# Side-chain recognition between a minibinder and a mycobacterial kinase

The starting design was a 72-residue minibinder with three helices, modelled against a non-specific serine/threonine protein kinase from Mycobacterium. The target chain shown may be a single domain of that protein.

Target sequence: MDTVFGRYQLIEVIGEGAMGKVYRARDTKMRREVAVKVLAPELATEPGYRERFRREAYGVAQLNEPHVIPIHEADEIDGQLYLVMPVVDGTDVQALLNRDGHLTPELTVTIVEQVAVALDAAHEQGLVHRDVKPSNLLITDDEFVYLIDFGIARGEAARN

Starting binder sequence: MRRYRRNIREILKEMRIPKKRYDDEELDEKGRKLAEAMMKLLDDPDDEEIIEEKEEAYEEYEEAVEELEERQ

Structure prediction before any mutation:
């Protein structure tokens, strides 16, 4: 079932966590598929949260690092903050671990080297990443790796 | 937990992993330990215990590869 969220038709949930849900969606204006992360509405009511959300989203958007998934849009609809990003044709590293039980050293080095580049770029811009885990790493068939989700929109109760 | 970082790539830069796969169970086990340590290091690159774990796993993996290559 498709749910309307602004100009986006939310098609299916492709990720879920304490901070919100990620949907595969159709951008009806640009007529393309995107990923839309809709944050839990309770987070927008915390003092200072909306400003931190915008600051961190703008920081990630400015990285221009190929190994960091770009952010097309960061905004708010009816009190719900959201992010829009491309859908990547690949799989997350956690799914590979679940399928195979482990990663080979060769693939691991390939992943780690690319993620390190992304993290170094983020650190140079003052972004601190606390959420490097296999489910936040996407890998394509050509072994190109994207880091997704810098923990944007962590609430004040979030882990320090 | 505060983490101080200069550059994650500098911590990892001296590892070399052969592109060729070898069909060997002992090497596979050492490879899994190395892979696990490397994933931990991404999340906490300044933790000296994790750095030591990675270095030990890398040395064991590299020695096993060399032994297999010498059997040719």
């Amino acid at each position: 079932m498709d749910t309307v969220f602004g100009r986006y038709q939310l098609i299916e949930v492709i990720g879920e966590g304490a901070m919100g849900k990620v949907y595969r969606a159709r951008d009806t204006k640009m007529r393309r598929e995107v990923a839309v992360k809709v944050l839990a509405p309770e987070l927008a009511t915390e003092p200072g949260y909306r400003e931190r959300f915008r600051r961190e989203a703008y920081g990630v958007a400015q990285l221009n690092e190929p190994h960091v998934i770009p952010i097309h849009e960061a905004d708010e609809i009816d009190g719900q903050l959201y992010l829009v990003m491309p859908v990547v044709d690949g799989t997350d590293v956690q799914a590979l671990l679940n399928r195979d039980g482990h990663l080979t050293p060769e693939l691991t080095v390939t992943i780690v080297e690319q993620v390190a580049v992304a993290l170094d770029a983020a650190h140079e811009q003052g972004l601190v990443h606390r959420d490097v885990k296999p489910s936040n790493l996407l890998i394509t068939d050509d072994e190109f790796v994207y880091l997704i989700d810098f923990g944007i929109a962590r609430g004040e109760a979030a882990r320090n | 937990m505060r983490r101080y970082r200069r550059n994650i790539r500098e911590i990892l830069k001296e590892m070399r992993i052969p592109k060729k796969r070898y069909d060997d169970e002992e090497l596979d086990e050492k490879g899994r330990k190395l892979a696990e340590a490397m994933m931990k290091l991404l999340d906490d690159p300044d933790d000296e215990e994790i750095i030591e774990e990675k270095e030990e796993a890398y040395e064991e993996y590299e020695e096993a590869v060399e032994e297999l290559e010498e059997r040719q």

The binder lay along a target helix and its neighbouring loops. From the binder's first helix, R5 touched target H123, I8 and R9 met A116, and L12 met V112. The following loop placed I17 and R21 near target P105 and E106. The second helix ran from R32, against target H102, to L42, against V112, V115 and V132, while the third contributed Y61.

All structures and outcomes here are computed predictions, with no experimental test behind them. Each mutant was compared with the baseline, the best design up to that point. Substitutions always refer to the binder.

## 1. P45→M

P45, in a loop after the second helix, had no consistent contact with the target. Methionine here was predicted to diminish binding sharply, and the mutant could not be placed reliably. Proline restricts the backbone, so it may have shaped this loop in a way that flexible methionine could not.

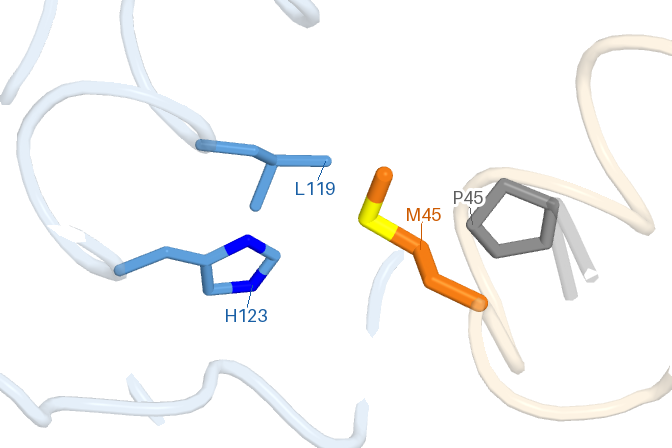
P45→M near target L119 and H123, with the old side chain gray, the new one orange and target residues blue. Dashes in these pictures mark polar contacts in a single prediction; only those that persist from model to model count as bonds in the text.

## 2. N7→T + L42→Y

N7, in the first helix, made no lasting target contact, whereas L42 rested against target V112, V115 and V132. Together the substitutions caused a large drop in predicted binding and left the pose uncertain. A bulky, hydroxyl-bearing ring could be awkward among three valines, although the two effects could not be separated.

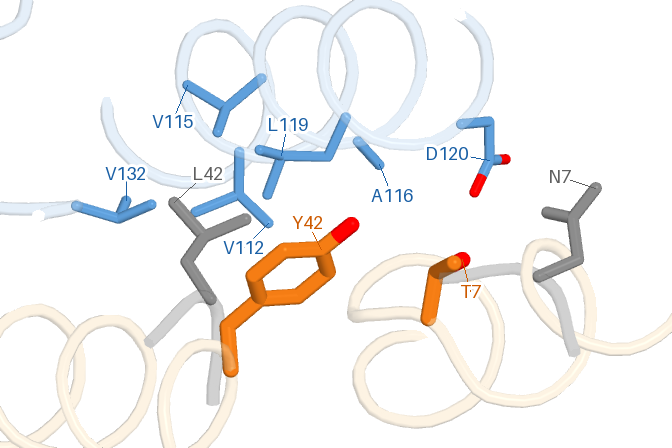
N7→T + L42→Y, shown with target V112, V115, A116 and V132.

## 3. M1→K + Y61→M

M1 had no regular partner at the binder's N terminus, and Y61 leaned on target P105 from the third helix. The pair was predicted to diminish binding, and no dependable pose emerged. Aromatic rings pack well against proline, so losing tyrosine is a plausible cause, but it was not tested alone.

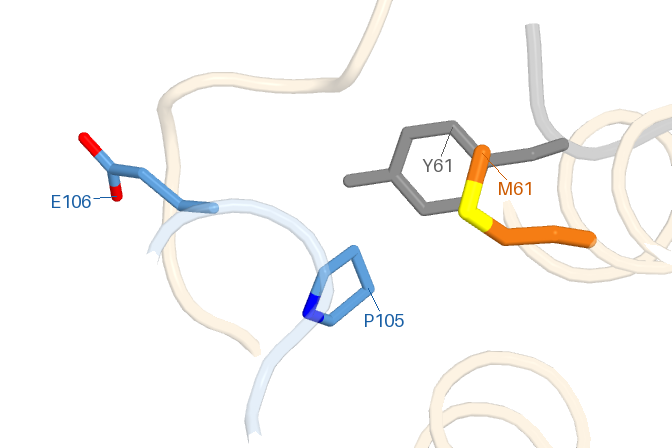
Y61→M beside target P105 and E106.

## 4. L42→F

Phenylalanine replaced the leucine that touched target V112, V115 and V132. Predicted binding fell, again without a trustworthy pose. With neither aromatic mutant favored, this nonpolar patch probably suited the smaller, branched shape of leucine better than a rigid ring.

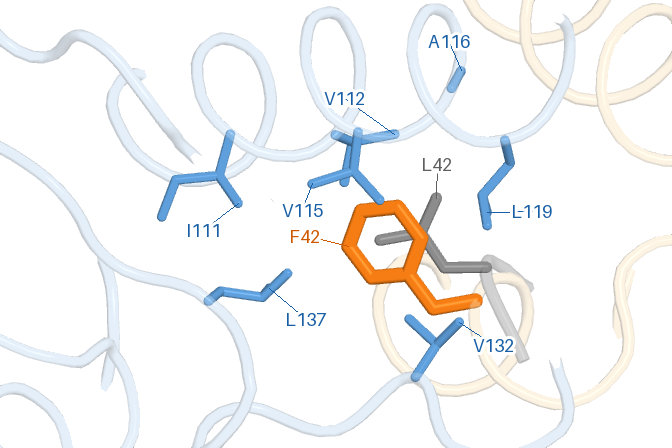
L42→F, laid onto the earlier design's pose, with target V112, V115, V132 and L137.

## 5. I17→R

The loop residue I17 lay against target P105 and E106. Arginine was predicted to diminish binding, and the binder's position became uncertain. Although it could in principle pair with the glutamate, a nonpolar surface against the proline may have mattered more.

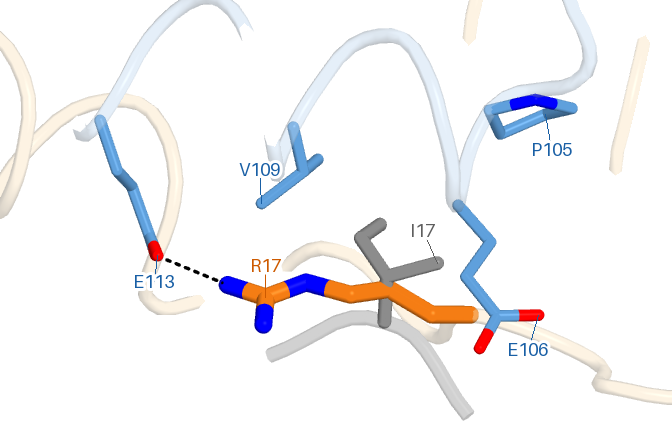
I17→R with target P105, E106 and V109.

## 6. I17→F + R21→P

Both loop residues touched target E106: I17 also met P105, and R21 formed a salt bridge with the glutamate. The double substitution was predicted to boost binding and became the baseline.

F17 kept both of isoleucine's partners and reached target V109, while P21 had no persistent contact. The salt bridge was therefore dispensable in this combination. The ring may have covered more nonpolar surface and proline may have stiffened the loop, but this mutant could not apportion the gain.

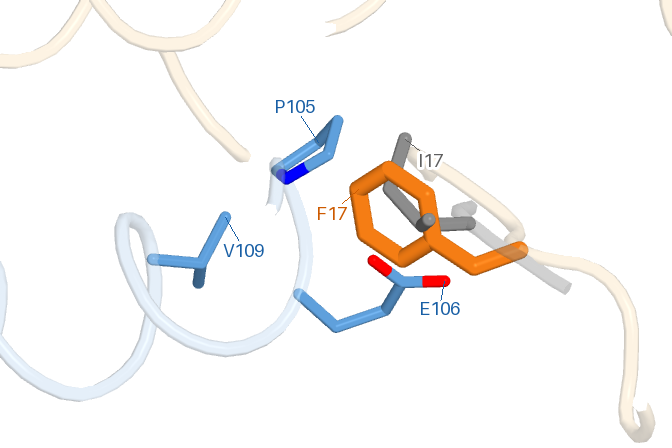
I17→F with target P105, E106 and V109, the old binder laid onto the new pose.

## 7. Y4→K

In the new baseline, Y4 of the first helix lay across target A116, L119 and H123, with a backbone hydrogen bond to D120. Lysine diminished predicted binding.

K4 made no stable contact, and binder I8 lost target A116. Other contacts appeared, including a salt bridge from binder R9 to target D120, but did not compensate. The broad ring had probably helped seat this end of the helix.

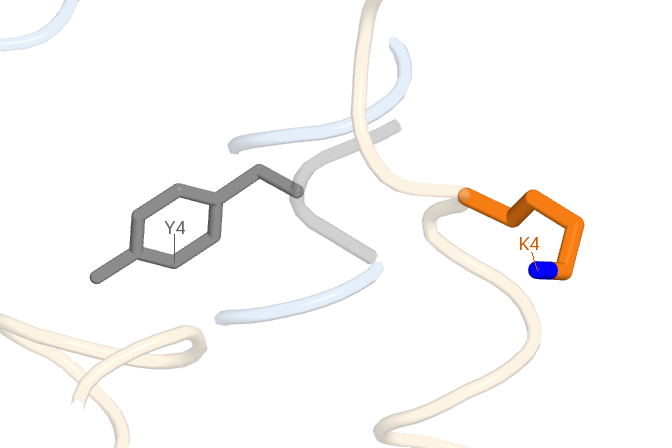
Y4→K, the old binder laid onto the new pose, with no target residue close enough to draw.

## 8. A35→S

A35, in the second helix, touched target T108. Adding a hydroxyl was predicted to boost binding, and serine was carried forward.

S35 nestled against target L103 and T108, forming hydrogen bonds to T108 and to the backbone of L103 and T104. Burying a polar group is costly unless it finds partners. Here the target's loop and threonine apparently supplied them within reach of a very short side chain.

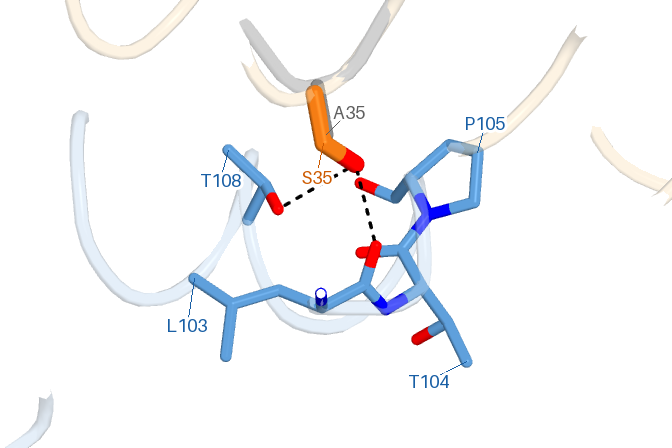
A35→S with target L103, T104 and T108.

## 9. R32→K

R32 rested on target H102 from the second helix. Lysine left predicted binding essentially unchanged, so arginine stayed.

K32 kept the histidine contact. Elsewhere, binder M39 gained target L103 and binder Y4 lost A116. Either long, positively charged side chain seemed adequate here.

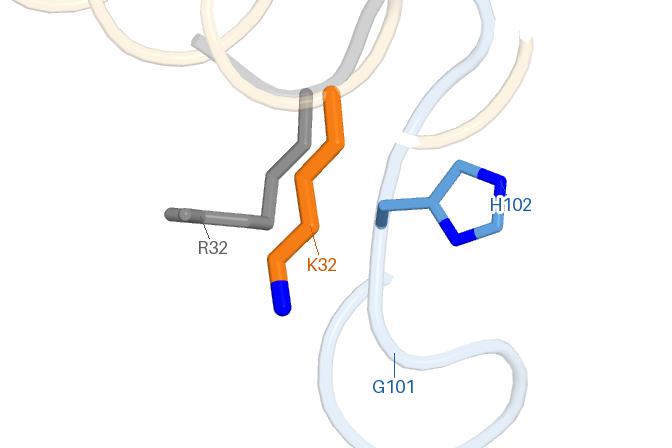
R32→K beside target G101 and H102.

## 10. R9→M

By this stage R9, in the first helix, only grazed target E113. Methionine made no appreciable difference to predicted binding and was not retained. It too just brushed the glutamate, suggesting that this peripheral position gained little from its charge.

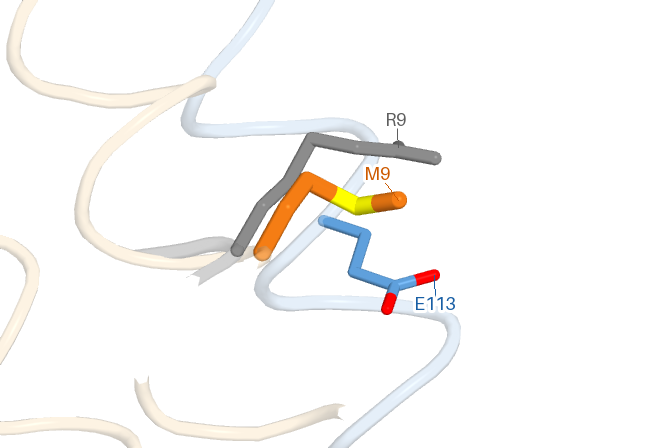
R9→M near target E113.

## 11. M39→F

M39 met target T108 from the second helix. With phenylalanine, binding was predicted to stay about level, and the baseline stood.

F39 reached target L103, I111 and L137 as well as T108. However, binder S35 lost its packing against L103 and its hydrogen bond to the T104 backbone. The ring's gains may have been offset by disturbing its neighbour one turn away.

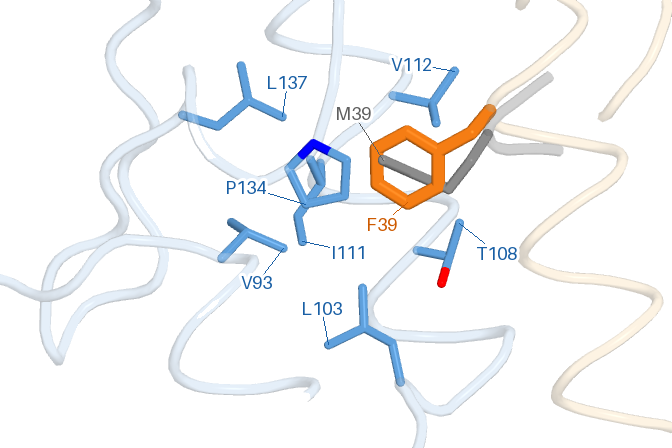
M39→F with target L103, T108, I111 and L137.

## 12. F17→Y

F17 spanned target P105, E106 and V109. Tyrosine, which differs by just a hydroxyl, was predicted to diminish binding greatly.

Y17 retained only P105. The hydroxyl may have lacked room or a partner, displacing the ring. Like the arginine mutant, this pointed to a preference for a wholly nonpolar side chain.

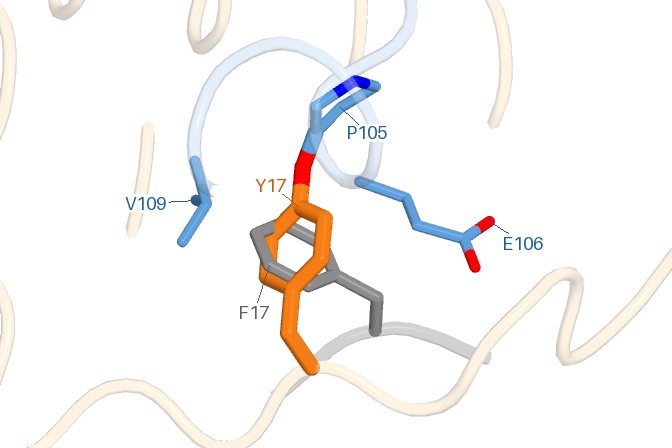
F17→Y with target P105, E106 and V109.

## 13. N7→I

N7 still had no sustained contact with the target. Isoleucine boosted predicted binding and entered the baseline.

I7 had no steady partner either. Instead, binder I8 gained target E113 and binder M15 gained V109, while F17 lost V109 and binder D43 approached the like-charged target D131. These mixed changes did not clearly explain the gain. Isoleucine may have acted indirectly, by stabilizing or repositioning the first helix.

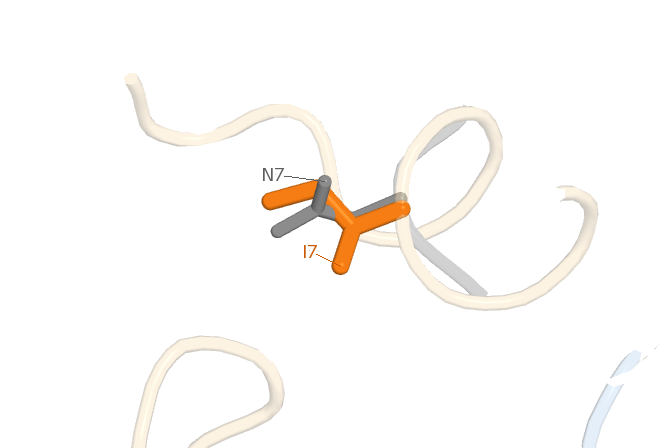
N7→I, with no target residue close enough to draw.

## 14. I8→Y

I8 now sat against V112, E113 and A116 on the target helix. A steep loss of binding was predicted for tyrosine.

Y8 kept V112 and A116 but lost E113, and binder F17 replaced M15 against target V109. The larger ring probably fitted poorly between the two helices and shifted the surrounding packing.

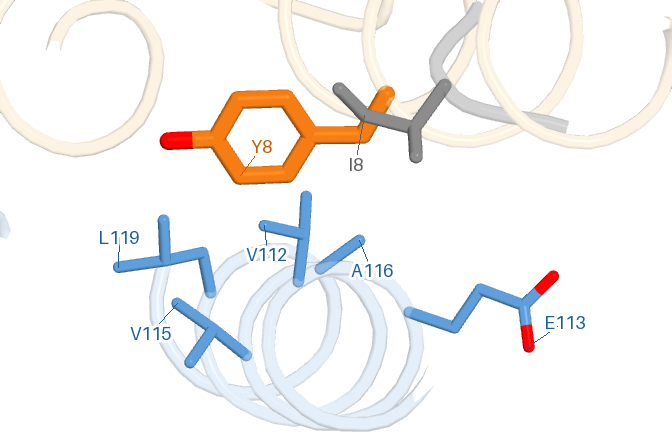
I8→Y with target V112, E113 and A116.

## 15. R5→L + L34→F

R5, in the first helix, touched target V117 and made a backbone hydrogen bond to D120. L34, in the second, touched P105. This combination was predicted to diminish binding substantially.

Both replacements kept their contacts, with L5 adding target A116 and F34 adding V109. Yet binder I8 lost E113, L12 lost V112 and M15 lost V109, even as F17 and M38 gained partners. The new packing may have unsettled the first helix, though neither substitution could be blamed individually.

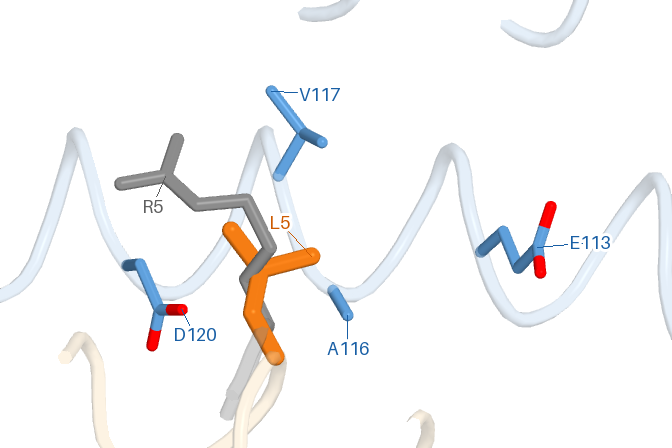
R5→L with target A116, V117 and D120.

## 16. F17→I

F17, touching target P105 and E106, was returned to the original isoleucine while P21 remained. Predicted binding declined.

I17 had the same partners, but binder I8, L12 and M15 lost target E113, V112 and V109, respectively, and new contacts elsewhere did not make up the difference. Phenylalanine thus contributed in its own right in this background, perhaps by supporting nearby packing.

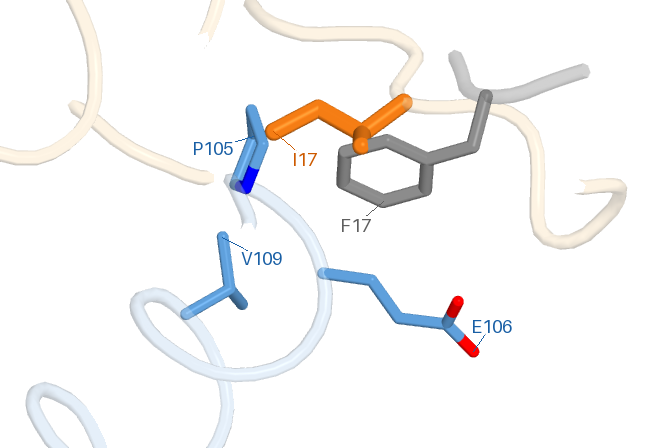
F17→I with target P105, E106 and V109.

## 17. I8→V

I8, against target V112, E113 and A116, was shortened by one carbon. Valine was predicted to diminish binding severely.

V8 touched the same three residues, so the contacts alone did not account for the loss. With both a larger and a smaller replacement disfavored, the site probably required a close match in volume and shape. Valine's weaker helix-forming tendency may also have contributed.

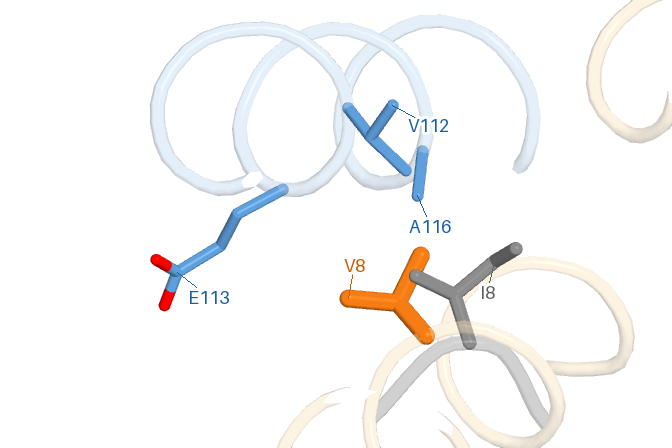
I8→V with target V112, E113 and A116.

## The resulting design and the target's preferences

The best design was mutant 13, carrying N7→I + I17→F + R21→P + A35→S. It was predicted to bind far better than the starting design, with a confidently modelled interface.

Final binder sequence: MRRYRRIIREILKEMRFPKKPYDDEELDEKGRKLSEAMMKLLDDPDDEEIIEEKEEAYEEYEEAVEELEERQ

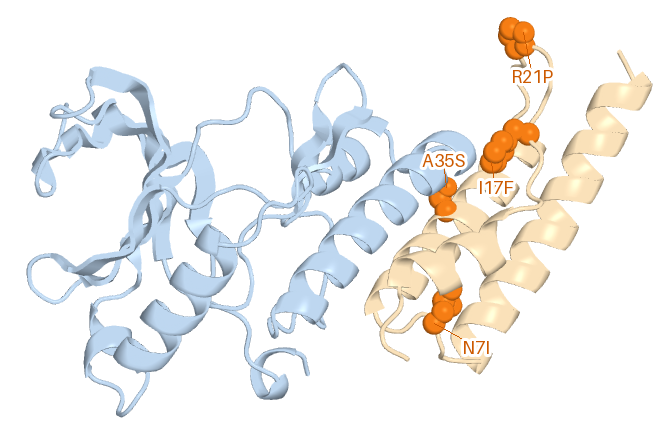
The whole final complex, with the target pale blue, the binder pale orange and side chains that differ from the start as orange spheres.

The predictions favored closely fitted, largely nonpolar packing along the target helix from P105 to D120. On the binder, this meant tyrosine at position 4 over target A116 and L119, isoleucine at 8 against V112 and A116, phenylalanine at 17 against P105 and E106, and leucine at 42 among the valines. Binder L12, M15, L34, M38 and Y61 completed that surface, although none was varied alone.

The clearest polar preference was serine at binder position 35, bonded to target T108 and the adjoining loop backbone. Away from direct contact, the predictions favored isoleucine at 7 and proline at 45, while positions 9, 32 and 39 tolerated the replacements tried. They argued against lysine at 4, a larger or smaller residue at 8, a charge or hydroxyl at 17, and an aromatic ring at 42. Extra contacts that came at the expense of neighbouring ones brought no predicted benefit.